Interviewer: The target is a MerR HTH family regulatory protein from Flavobacteriales: MNERISIEEIIRIYKIDHSFLDQLIDLELLHPETDNRIRYIIYEELPHLERFANWHYDLDINLPGIEIIHRLLNQLEDLKNQNRRLLQNVSKFENWEDAEI

The starting nanobody, numbered sequentially along its chain, is: QLQLQESGPGLVKPSETLSLTCTVSGGSISISGWFWGWIRQPPGKGLEWIGDIDHTGRTAYNPSLENRVTISVDTSKNQFSLKLSSVTAADTAVYYCAKIVYTESGDIDVKVRGQGTLVTVSS

How does it sit?

Designer: Its CDR1 lies against the target helix carrying Asp22, Ile25 and Asp26. CDR2 meets target Thr34 and the loop residue Arg37, while CDR3 reaches target Ser6, Glu8, Arg39 and both those aspartates. Every structure and outcome here is computed rather than measured.

Interviewer: In CDR3, Val101 rests against target Arg39. Would p.Val101Leu hurt the binder's grip?

Designer: Yes, predicted binding weakens. No reliable pose emerges, so crowding by the longer leucine is only a guess.

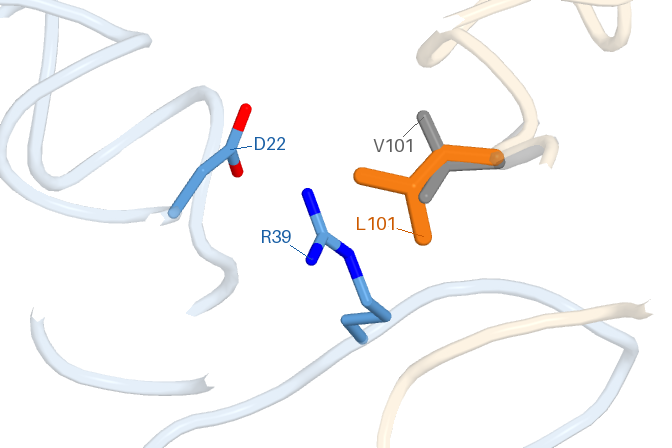
The p.Val101Leu variant is laid onto the baseline pose, with the old side chain gray, the new one orange, and target Asp22 and Arg39 blue. Only one of the repeated predictions is pictured each time, with dashes for its possible hydrogen bonds; some don't hold up in repeat predictions, and the text doesn't count them.

Interviewer: Would p.Val101Glu, putting an acid beside that arginine, tighten or loosen the grip?

Designer: Loosen it, by prediction, and the placement is uncertain. Both replacements are longer than valine, suggesting that compactness matters more here than complementary charge.

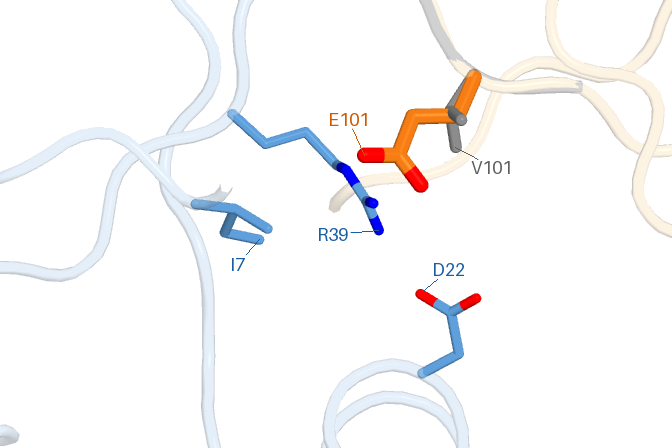
The p.Val101Glu variant overlays the baseline pose near target Ile7, Asp22 and Arg39.

Interviewer: CDR1's Trp34 covers target Asp22, Ile25 and Asp26, hydrogen-bonding to the last. Does p.Trp34Tyr make the binder less sticky?

Designer: Yes, less sticky in the model, with no dependable pose. Tyrosine's smaller ring may cover the helix less well.

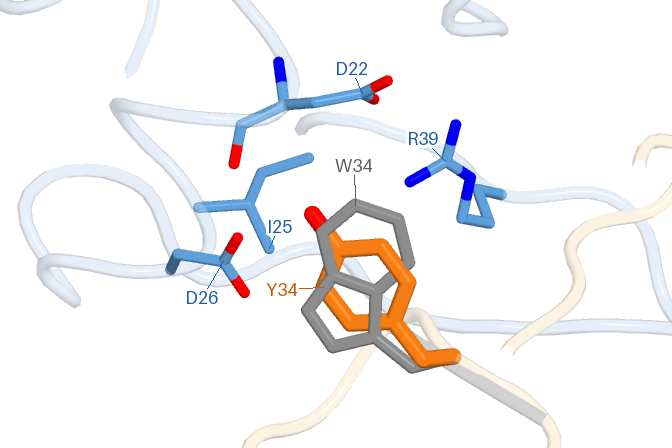
The p.Trp34Tyr variant overlays the baseline pose near target Asp22, Ile25, Asp26 and Arg39.

Interviewer: Next along the binder, Phe35 lies against target Thr34 and Arg37. Would p.Phe35Glu hurt binding?

Designer: Yes, binding is expected to weaken. The pose is unresolved, but a possible salt bridge apparently cannot replace the ring's packing.

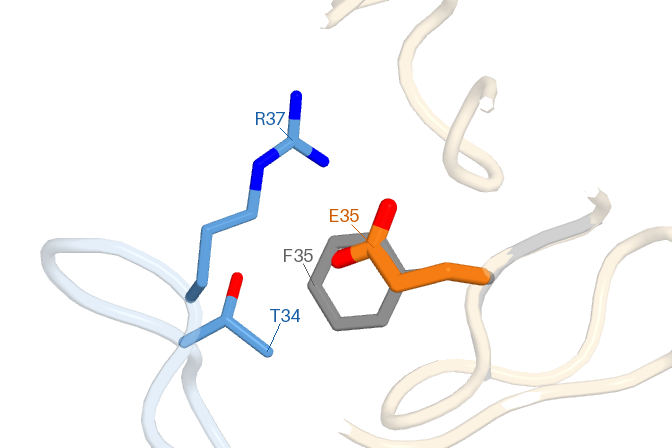
The p.Phe35Glu variant overlays the baseline pose near target Thr34 and Arg37.

Interviewer: Would the neutral p.Phe35Gln tighten or loosen the hold on those two residues?

Designer: The computed hold loosens, again without a clear pose. That suggests glutamate's charge is not the whole problem.

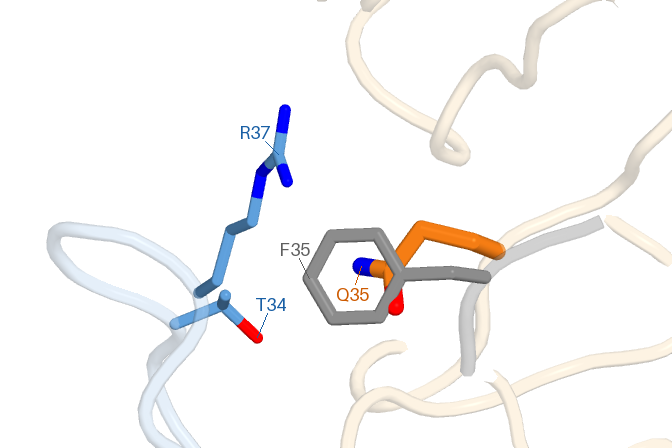
The p.Phe35Gln edit appears with target Thr34 and Arg37.

Interviewer: And with the small p.Phe35Ser at that spot, is the binder less sticky?

Designer: Yes, it is predicted to be, and its placement is unsettled. Three polar replacements all lose, so this patch probably prefers a broad, nonpolar face.

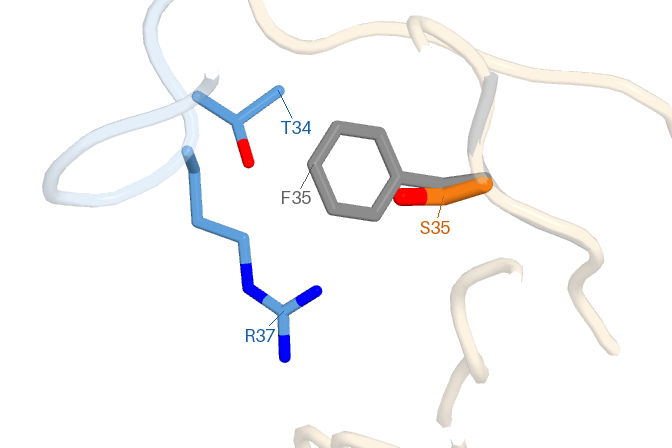
The p.Phe35Ser variant overlays the baseline pose near target Thr34 and Arg37.

Interviewer: CDR2's Asp54 only grazes target Thr34. Would p.Asp54His hurt the grip?

Designer: No, predicted binding holds about steady, though the pose is doubtful. So marginal a contact may contribute little. The starting design remains the baseline.

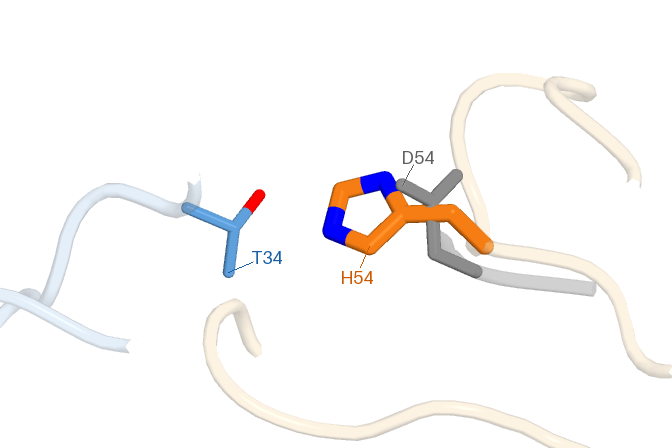
The p.Asp54His edit appears with target Thr34.

Interviewer: CDR3's Glu104 hydrogen-bonds to target Ser6 and salt-bridges target Arg12. It also touches target Glu8, making a backbone hydrogen bond despite their like charges. Would p.Glu104Asp tighten or loosen the grip?

Designer: Tighten it, in the prediction, and this becomes the baseline. Aspartate gives up the salt bridge but keeps the Ser6 and Glu8 contacts. Perhaps the shorter, less flexible side chain is easier to hold in place.

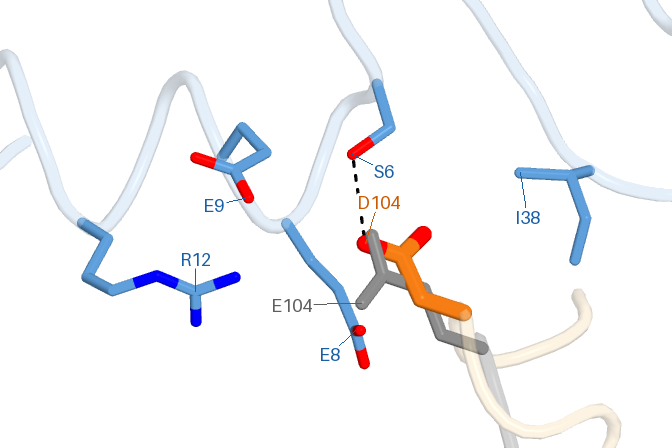
The p.Glu104Asp edit appears with target Ser6, Glu8, Glu9, Arg12 and Ile38.

Interviewer: CDR2's Arg58 hydrogen-bonds to target Thr34. Does p.Arg58Ser leave the binder less sticky?

Designer: No, it is modelled as stickier, and the edit is carried forward. Serine bonds to target Arg37 instead, through both backbone and side chain. A small, neutral residue probably accommodates that arginine better.

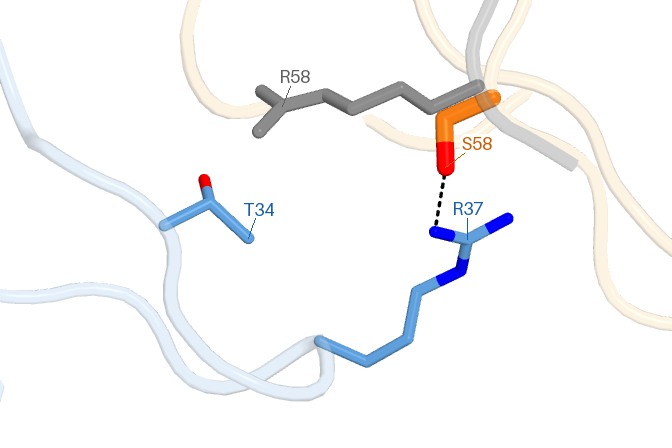
The p.Arg58Ser edit appears with target Thr34 and Arg37.

Interviewer: Binder Asp104 bonds to target Ser6 and Glu8, with target Glu9 also close. Would reversing its charge with p.Asp104Lys hurt binding?

Designer: Yes, predicted binding falls sharply, and no trustworthy pose remains. Despite the neighbouring acids, lysine may be too long, and its side chain cannot accept a hydrogen bond from Ser6.

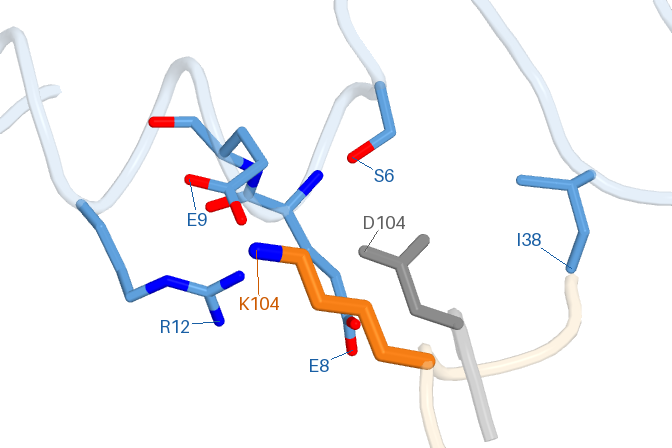
The p.Asp104Lys variant overlays the baseline pose near target Ser6, Glu8, Glu9, Arg12 and Ile38.

Interviewer: CDR3's Lys111 forms a salt bridge with target Asp22. Would p.Lys111Arg tighten or loosen the hold?

Designer: The computed hold tightens, so the edit joins the baseline. Arginine keeps the bridge and adds packing against target His18, which plausibly outweighs sitting near the positive charge of target Arg39.

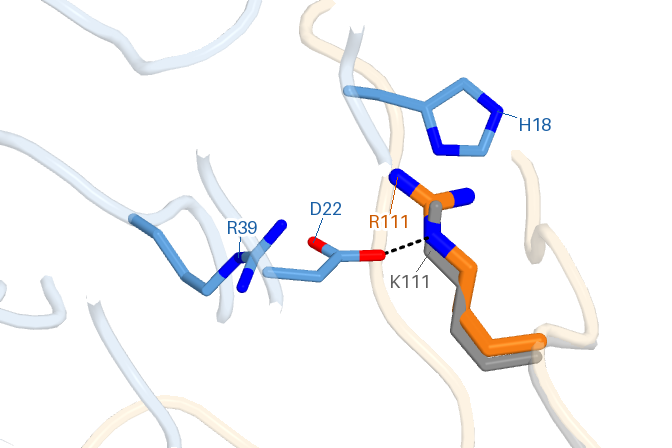
The p.Lys111Arg edit appears with target His18, Asp22 and Arg39.

Interviewer: Binder Trp34 still covers target Asp22, Ile25 and Asp26. On this baseline, does p.Trp34Tyr reduce stickiness?

Designer: Yes, greatly, by prediction. Tyrosine keeps the Ile25 and Asp26 contacts but trades packing on Asp22 for a hydrogen bond to its backbone. Binder Gly33 loses its backbone bond to target Arg39, and binder Arg111 switches from packing to hydrogen bonding with target His18. Tryptophan's bulk may help seat the surrounding interface.

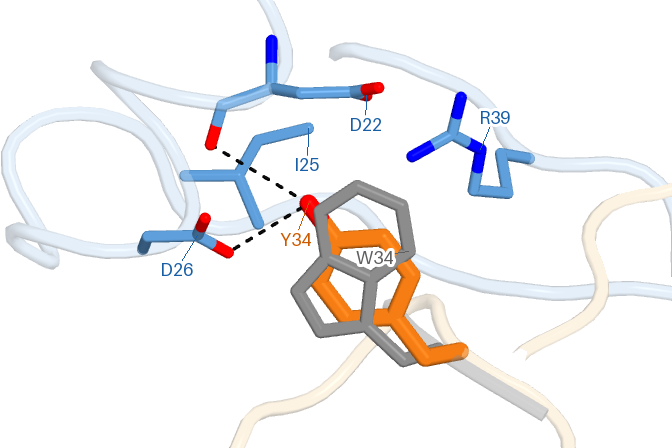
The p.Trp34Tyr edit appears with target Asp22, Ile25, Asp26 and Arg39.

Interviewer: CDR2's Asp52 holds target Arg37 through a salt bridge and a backbone hydrogen bond. Would p.Asp52Tyr hurt the grip?

Designer: Yes, the expected grip is far weaker. There is no convincing pose, but replacing the arginine's charge partner with a bulky ring is a likely cause.

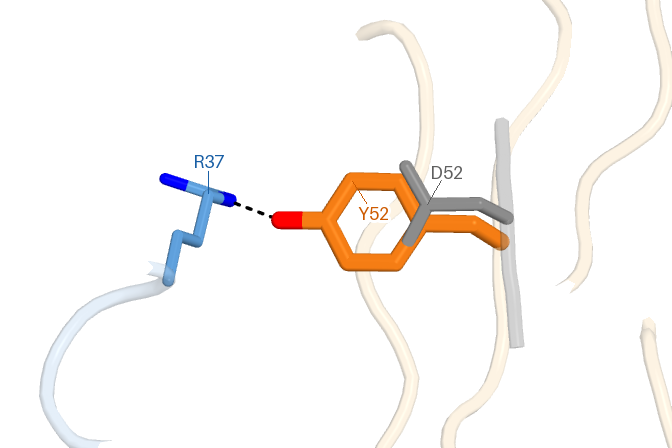
The p.Asp52Tyr edit appears with target Arg37.

Interviewer: Back at binder Asp104, against target Ser6 and Glu8, would p.Asp104Ala tighten or loosen binding?

Designer: Loosen it, in the model. The backbone bond to Glu8 survives, but the packing and the Ser6 bond go. Those seem worth more than relief from charge repulsion.

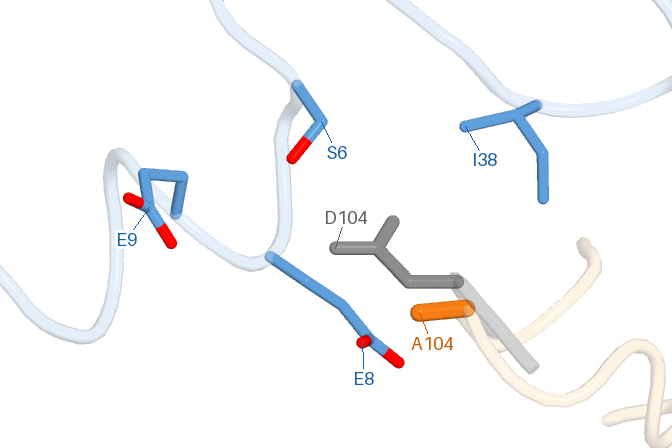
The p.Asp104Ala edit appears with target Ser6, Glu8, Glu9 and Ile38.

Interviewer: CDR3's Thr103 just brushes target Glu8 and Ile38. Is the binder less sticky with p.Thr103Tyr?

Designer: No, predicted stickiness is about equal, so threonine stays. The ring settles against Glu8, but that contact apparently adds little.

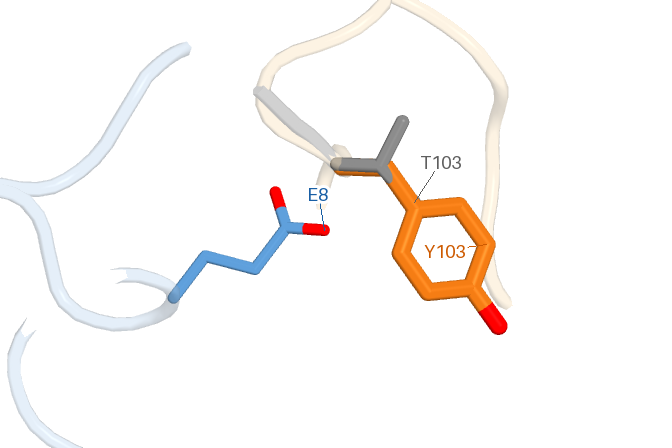
The p.Thr103Tyr edit appears with target Glu8.

Interviewer: Binder Ser58 hydrogen-bonds to target Arg37. Would p.Ser58Tyr hurt the hold?

Designer: Yes, modelled binding is much weaker. Tyrosine keeps the backbone bond, and both it and binder Ala60 press against Arg37. However, the side-chain bond disappears, as does binder Asp52's backbone bond to that arginine. Bulk here probably disturbs the polar network.

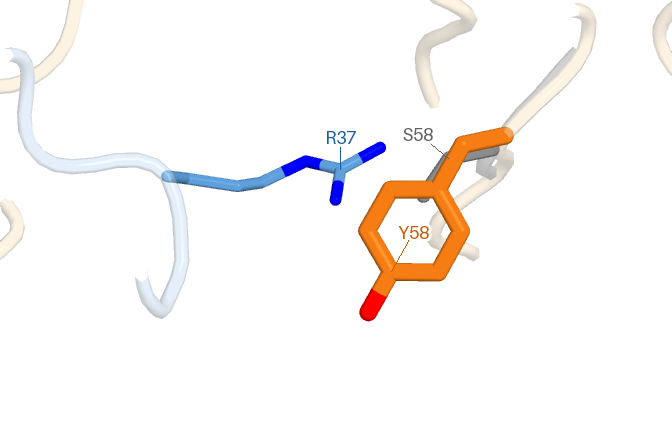
The p.Ser58Tyr edit appears with target Arg37.

Interviewer: In this baseline, CDR2's Thr59 scarcely reaches target Arg37. Would p.Thr59Tyr tighten or loosen the grip?

Designer: Loosen it, the prediction says. Tyrosine makes similarly faint contact, so the contacts don't explain the loss.

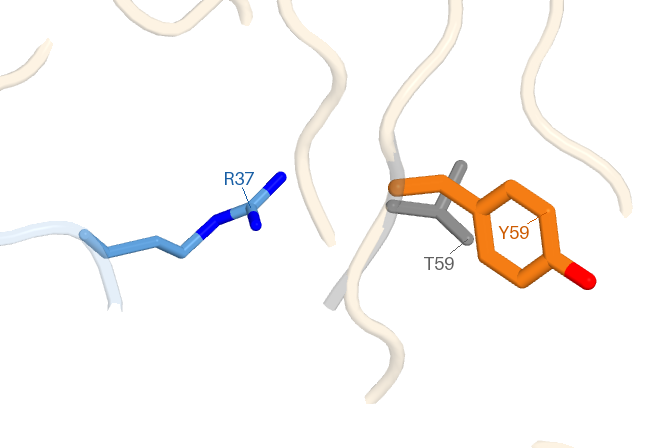
The p.Thr59Tyr edit appears with target Arg37.

Interviewer: Binder Ala60 also only skims target Arg37. Does p.Ala60Glu make the binder less sticky?

Designer: No, it is computed to be about as sticky, and alanine stays. Glutamate leans on Arg37 without forming a salt bridge, which may be why little changes.

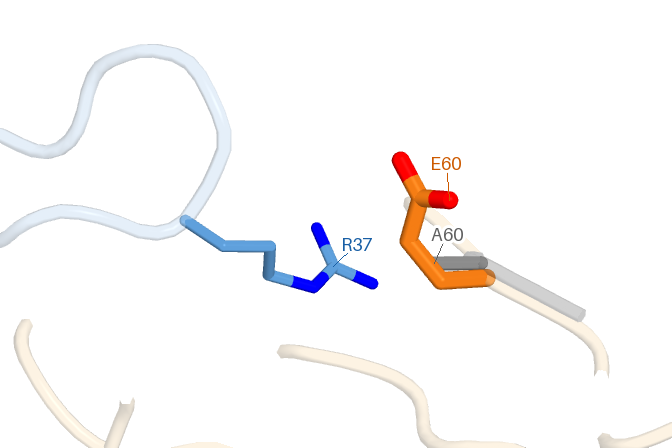
The p.Ala60Glu edit appears with target Arg37.

Interviewer: Which design ranks best overall?

Designer: The one carrying p.Arg58Ser + p.Glu104Asp + p.Lys111Arg. It has a confidently modelled interface and is predicted to bind far better than the start.

Its sequence is: QLQLQESGPGLVKPSETLSLTCTVSGGSISISGWFWGWIRQPPGKGLEWIGDIDHTGSTAYNPSLENRVTISVDTSKNQFSLKLSSVTAADTAVYYCAKIVYTDSGDIDVRVRGQGTLVTVSS

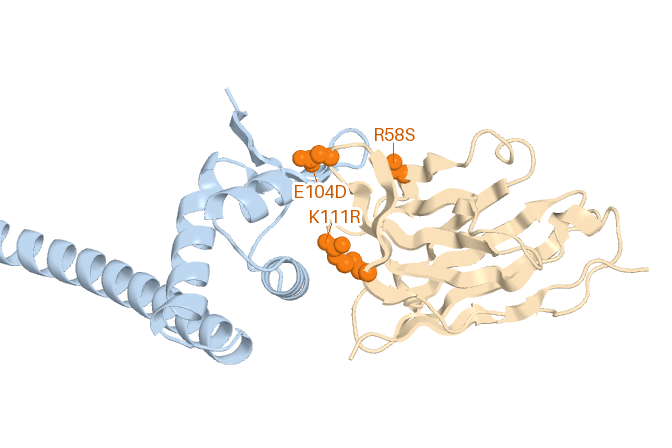
The whole final complex shows the target pale blue and the binder pale orange, with side chains that differ from the start as orange spheres.

Interviewer: So what does this target want from a binder?

Designer: The predictions favor aromatic packing from CDR1, with Trp34 on the target helix and Phe35 against target Thr34 and Arg37. Around that arginine they favor an acid at binder position 52 and a small hydrogen-bonding residue at 58. In CDR3 they favor compact Val101 against target Arg39, a short acid at 104 bonding to target Ser6, and arginine at 111 spanning target His18 and Asp22. Binder Ile31, Ser32, Gly33, Lys99 and Tyr102 also make contacts, though no variant tests them.

They argue against a smaller ring at binder position 34, polar replacements at 35, bulk at 52, 58 or 59, longer side chains at 101, and lysine or alanine at 104. An opposite charge nearby is not enough to justify an edit, since side-chain size and hydrogen-bond fit appear to matter more.